The surface this binder covers, on the HTH crp-type domain-containing protein of Helicobacter anseris, is built mostly from helices. One long helix offers a stripe of leucine, isoleucine and threonine side chains, with neighboring strands and loops around it. The binder is an 86-residue minibinder of three helices. All structures and binding outcomes here are computed estimates, and none has been measured.

Target sequence: MNSNRGLEMHSFIAHWIDSLMLKDLDLKQHILKALVNKNFINKERLYIDTQMCKGLLFILDGKARIFSLSKQGREIDLFYLDAGECCILSANCVYNSVEMDIILEFMQDTKTAILPSSILHILKDNIIFQNFLTHLLTKRLSQTITTLNITNFKSLSYKFSQFALKNMQNNSLYITHQELSNHLGSTRESLTRLLKKLEKQGIVKNLRKEIKIQDIDALKNLN

Starting binder: DDEEEEEELIRLIEELKDDMKELRNTVYEDPEDQIKDFYKILRVMVELEEFEDFEFDDDFRKLFKAFLKFLRDFLNFLLFDFGDDD

Each round makes substitutions in the baseline, the best design so far. Target residues are labeled as such, and all others belong to the binder.

Round 1 tries M20W+R24Y in the first helix, where M20 rests against target L141, S142 and I145, and R24 against target K139. Were the binder to take on this pair, the predicted result would be a large loss of binding. The variant cannot be placed reliably on the target. Tryptophan may be too bulky for the methionine's space, though either substitution could be responsible.

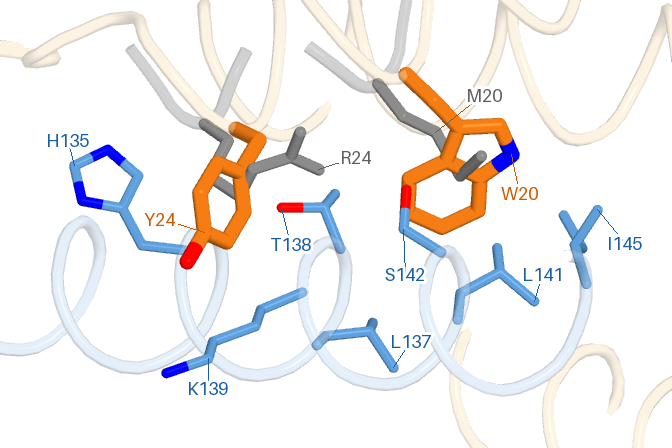
M20W+R24Y laid onto the earlier pose near target K139, L141, S142 and I145, with old side chains gray, new ones orange and target residues blue. Only one of the repeated predictions is pictured each time, with dashes for its possible hydrogen bonds; only those that persist from model to model count as bonds in the text.

Round 2 tries N76R, at a third-helix position with no lasting target contact. Under this substitution, predicted affinity holds steady. The arginine finds no partner either, which probably explains the result, even though F54 now touches target F153 and D73 hydrogen-bonds to target S97.

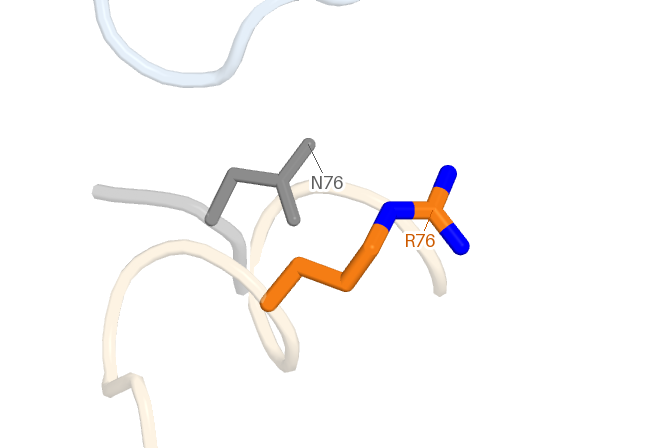
N76R, with no target residue near enough to draw.

Round 3 tries D2E+P31I. D2 only grazes target R193 and L194, while P31, in the second helix, sits against target I127. Per the model, the pair probably impairs recognition of the target severely. No trustworthy bound arrangement emerges. Proline's rigid ring may help shape the start of its helix, but its role cannot be separated from that of D2E.

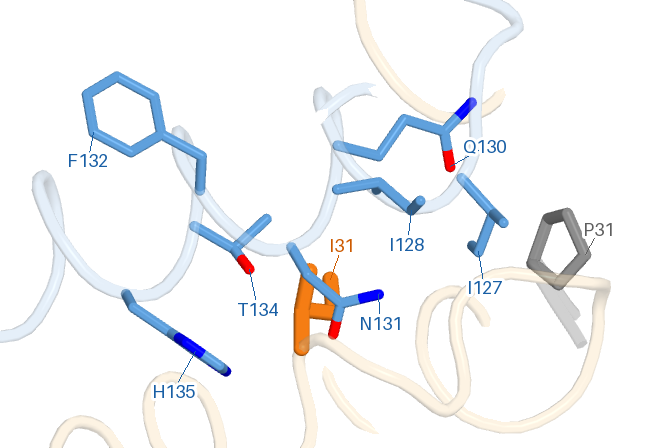
P31I laid onto the earlier pose, near target I127, Q130 and N131.

Round 4 tries F38Y, in the second helix, where the phenylalanine lies against target T134 and L137. With F38Y, the modelled binder appears to bind much less tightly. The tyrosine only skims those residues and target T138, and the T26 backbone loses its hydrogen bond to target H135. The added hydroxyl probably fits poorly here, since burying one takes both room and a hydrogen-bonding partner.

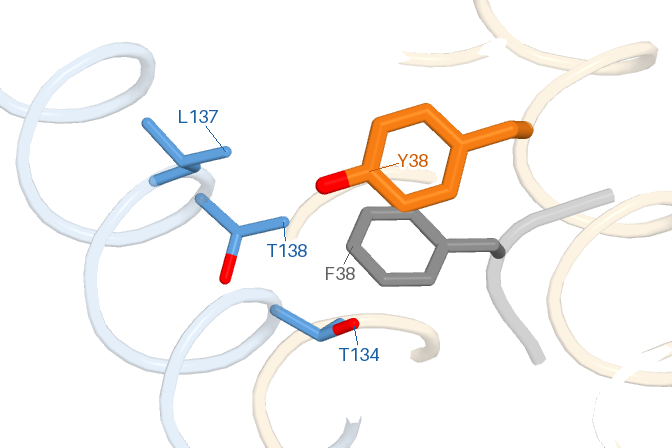
F38Y beside target T134, L137 and T138.

Round 5 tries F82H, at a loop position with no consistent target contact. Here the substitution keeps predicted binding steady. The histidine touches target H121 and hydrogen-bonds to it, but a bond at the rim may be worth little more than the bonds to water it replaces.

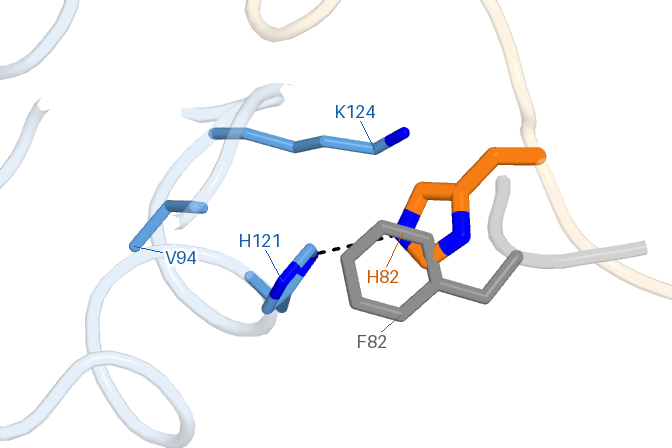
F82H with target V94, H121 and K124.

Round 6 tries L23Y+F60L. L23, in the first helix, contacts target T134 and T138, and F60, in the third, contacts target L148 and I150. Were the binder to adopt both, the expected result would be a loss of binding. Y23 keeps its neighbors and hydrogen-bonds to target T134, but the T26 and Y28 backbones lose their bonds to target H135 and N131. L60 trades its partners for target I76. The tyrosine may displace the adjoining loop, or the smaller leucine may leave a gap.

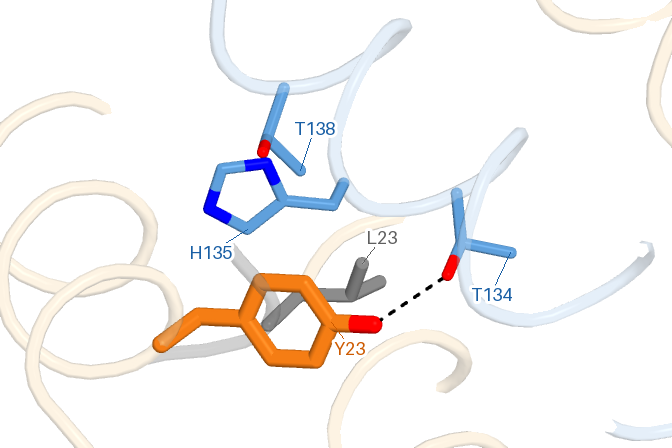
L23Y beside target T134, H135 and T138.

Round 7 tries D1N+F67M. D1 has no regular target partner, whereas F67, in the third helix, meets target M100, L141 and T144. Under this pair, computed affinity stays about level. N1 remains free, and M67 contacts target L141, T144 and I145, while the binder shifts and K62 loses its salt bridge to target D101. A flexible hydrophobic chain seems able to stand in for the ring.

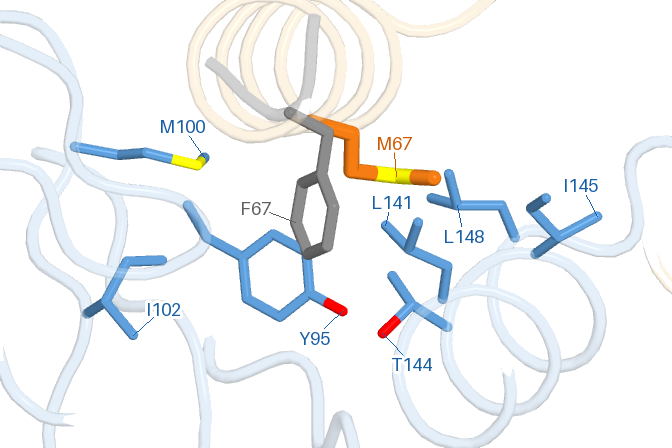
F67M among target M100, L141, T144 and I145.

Round 8 tries E6A+K17E in the first helix, where E6 brushes target S155 and N223, and K17 leans on target T151. Per the model, the pair probably leaves recognition intact. A6 has no stable contact, and E17 lightly touches target I145 and T146. Tolerance of one charge removed and another reversed suggests that neither matters much.

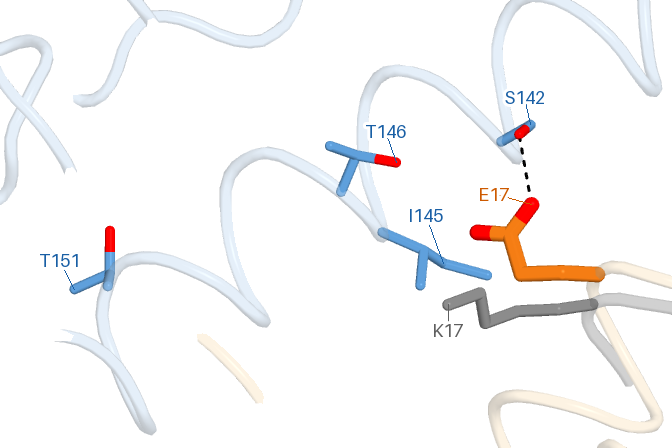
K17E near target I145, T146 and T151.

Round 9 tries M20W+Y28H. M20 lies on target L141, S142 and I145, while loop residue Y28 rests on target N131 and bonds to it through its own backbone. With this pair, the binder is predicted to bind far less tightly. No dependable complex is found. Both variants containing M20W fare this way, which casts suspicion on the tryptophan without isolating it.

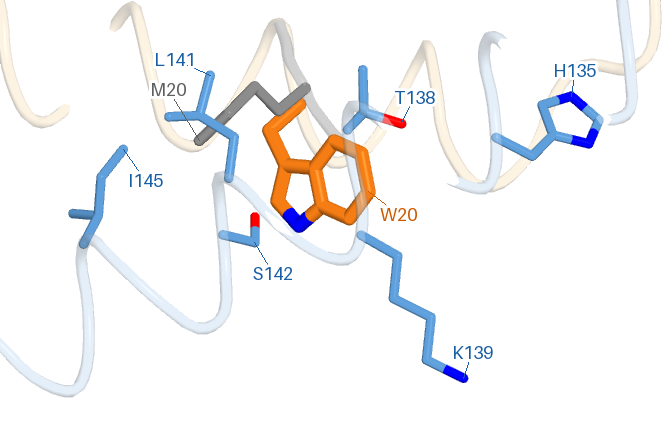
M20W laid onto the earlier pose, near target T138, L141, S142 and I145.

Round 10 tries L23M, replacing the leucine that touches target T134 and T138. Here the substitution raises predicted binding, and the variant replaces the starting design as the baseline. M23 lies against target T138, and its backbone hydrogen-bonds to target H135. M20 now also reaches target T138, and R24 bonds to that threonine's backbone. Unbranched methionine may let the helices settle together better than leucine or a stiff tyrosine ring does.

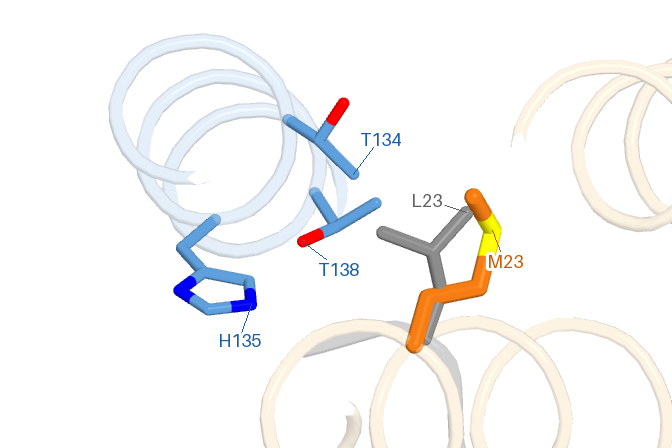
L23M beside target T134, H135 and T138.

Round 11 tries E55D, at a loop residue with no persistent target contact in this baseline. Were the binder to take it on, essentially no change in binding would be expected. D55 is also unengaged, so shortening the side chain while keeping its charge probably matters little. A new salt bridge from D59 to target R74 brings no evident gain.

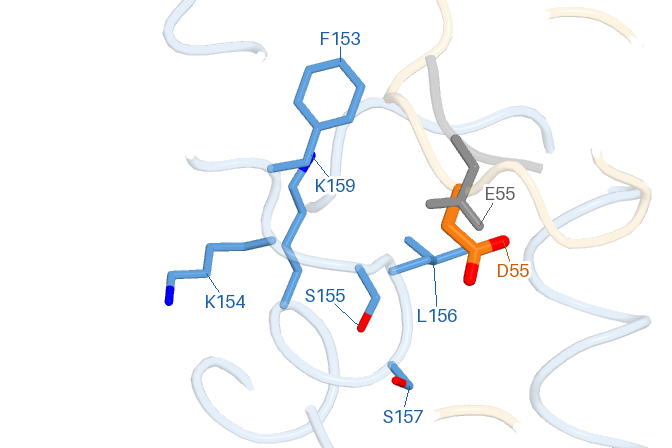
E55D near target F153, L156 and K159.

Round 12 tries M20L+L63I. M20 now contacts target T138, L141, S142 and I145, and L63, in the third helix, contacts target I76, L78 and L148. Under this pair, predicted affinity goes up, and both substitutions join L23M in the baseline. L20 keeps all its partners but target I145, while I63 exchanges target I76 for target S68. The contacts alone do not explain the gain. Leucine may give up less freedom on binding than methionine, or isoleucine may fit better, but neither is tested alone.

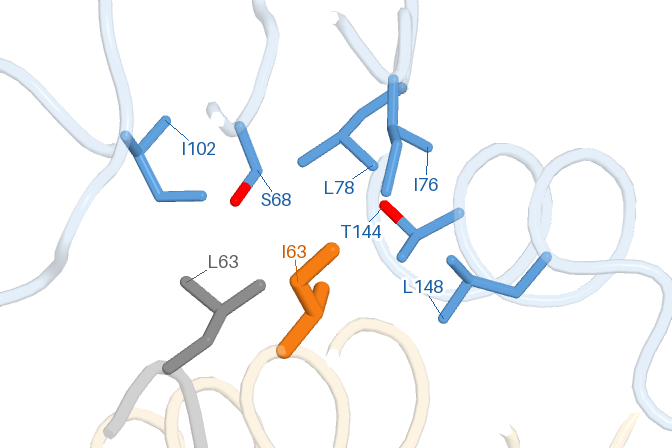
L63I among target S68, I76, L78 and L148.

Round 13 tries D2N+Y28K. D2 just reaches target S157, and Y28 both rests on target N131 and makes a backbone hydrogen bond to it. Per the model, the pair probably impairs recognition. N2 has no lasting contact, and K28 keeps the backbone bond but loses the packing, while Q34 loses a hydrogen bond to target Q130. Removal of the ring is the likelier cause, although D2N may contribute.

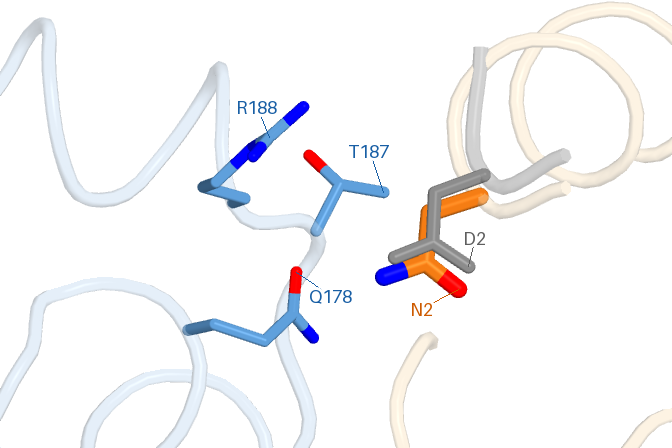
D2N near target Q178, T187 and R188, with the old binder laid onto the new pose.

Round 14 tries A66N, where the third helix touches target M100. With A66N, the modelled binder appears to bind just as tightly. The asparagine keeps that contact and adds a hydrogen bond to the same residue's backbone. The cost of stripping water from the amide may cancel the benefit.

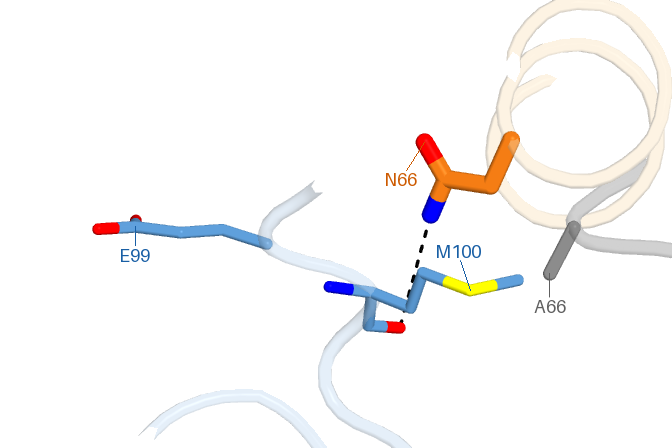
A66N beside target E99 and M100.

Round 15 tries F54I, replacing a loop phenylalanine that lies against target F153. Here the substitution leaves computed binding about where it is. The isoleucine makes no regular target contact, which suggests that this pairing of rings contributes little.

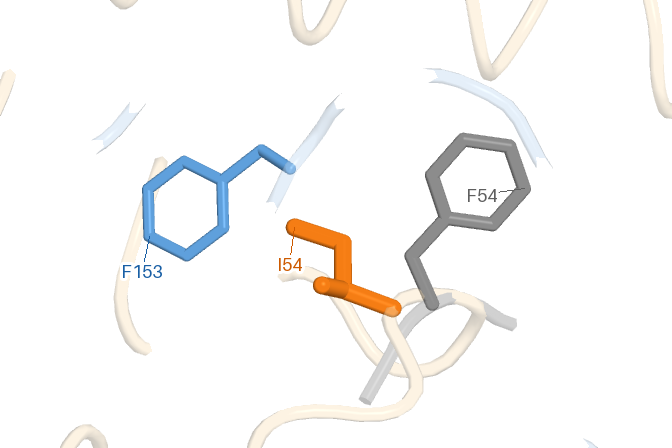
F54I near target F153, with the old binder laid onto the new pose.

Round 16 tries E52L+F67N. Loop residue E52 has no stable target partner, while F67 nestles among target L78, L89, M100, L141 and T144. Were the binder to accept both, the predicted result would be a loss of binding. L52 stays unengaged, and N67 retains only target L141. The binder shifts, parting K62 from target D101, A66 from target M100 and F70 from target L89. A small polar amide probably cannot fill this greasy hollow as phenylalanine or methionine can, though E52L is not ruled out.

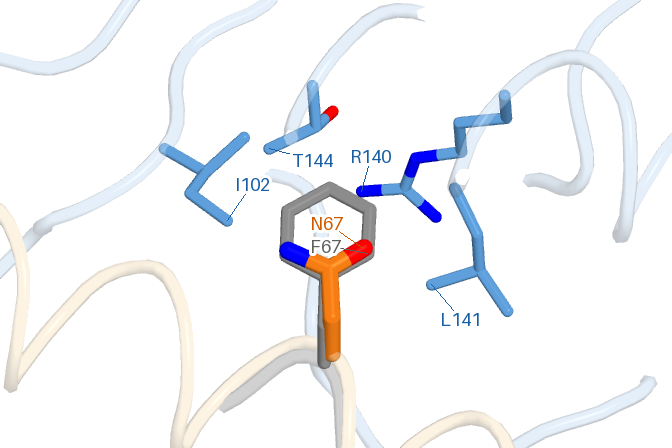
F67N near target I102, L141 and T144, with the old binder laid onto the new pose.

The best design overall carries M20L+L23M+L63I. It is predicted to bind far better than the start, and its interface is modelled with confidence.

Final binder: DDEEEEEELIRLIEELKDDLKEMRNTVYEDPEDQIKDFYKILRVMVELEEFEDFEFDDDFRKIFKAFLKFLRDFLNFLLFDFGDDD

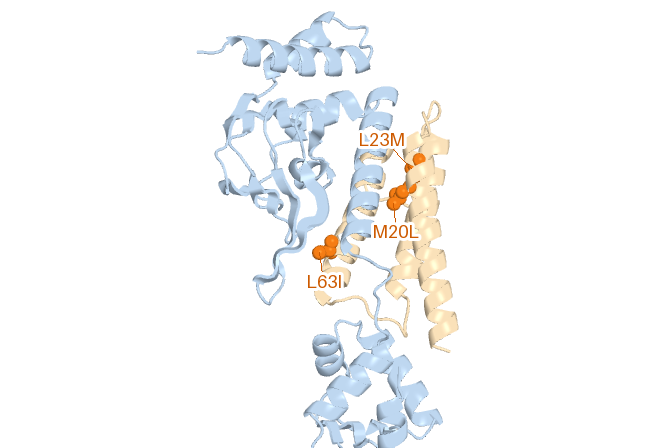
The whole final complex, with the target pale blue, the binder pale orange and side chains that differ from the start as orange spheres.

The predictions favor a binder that lays well-fitted hydrophobic side chains along the target helix from T134 to L148. That means methionine at 23 against target T138, phenylalanine at 38 against target T134 and L137, and, as a pair, leucine at 20 with isoleucine at 63. Position 67 appears to need a large nonpolar residue, either phenylalanine or methionine. F70, F74 and F77 cover the patch around target Y95, though no substitution tests them. The predictions also favor keeping Y28, P31 and F60, on the evidence of paired substitutions only, along with the loop's backbone bonds to target N131 and H135.

The clearest thing to avoid is tyrosine at 38, followed less certainly by bulky rings at 20 or 23 and a small polar residue at 67. The substitutions tried at 54, 55, 66, 76 and 82 bring no predicted gain, even when they add a hydrogen bond.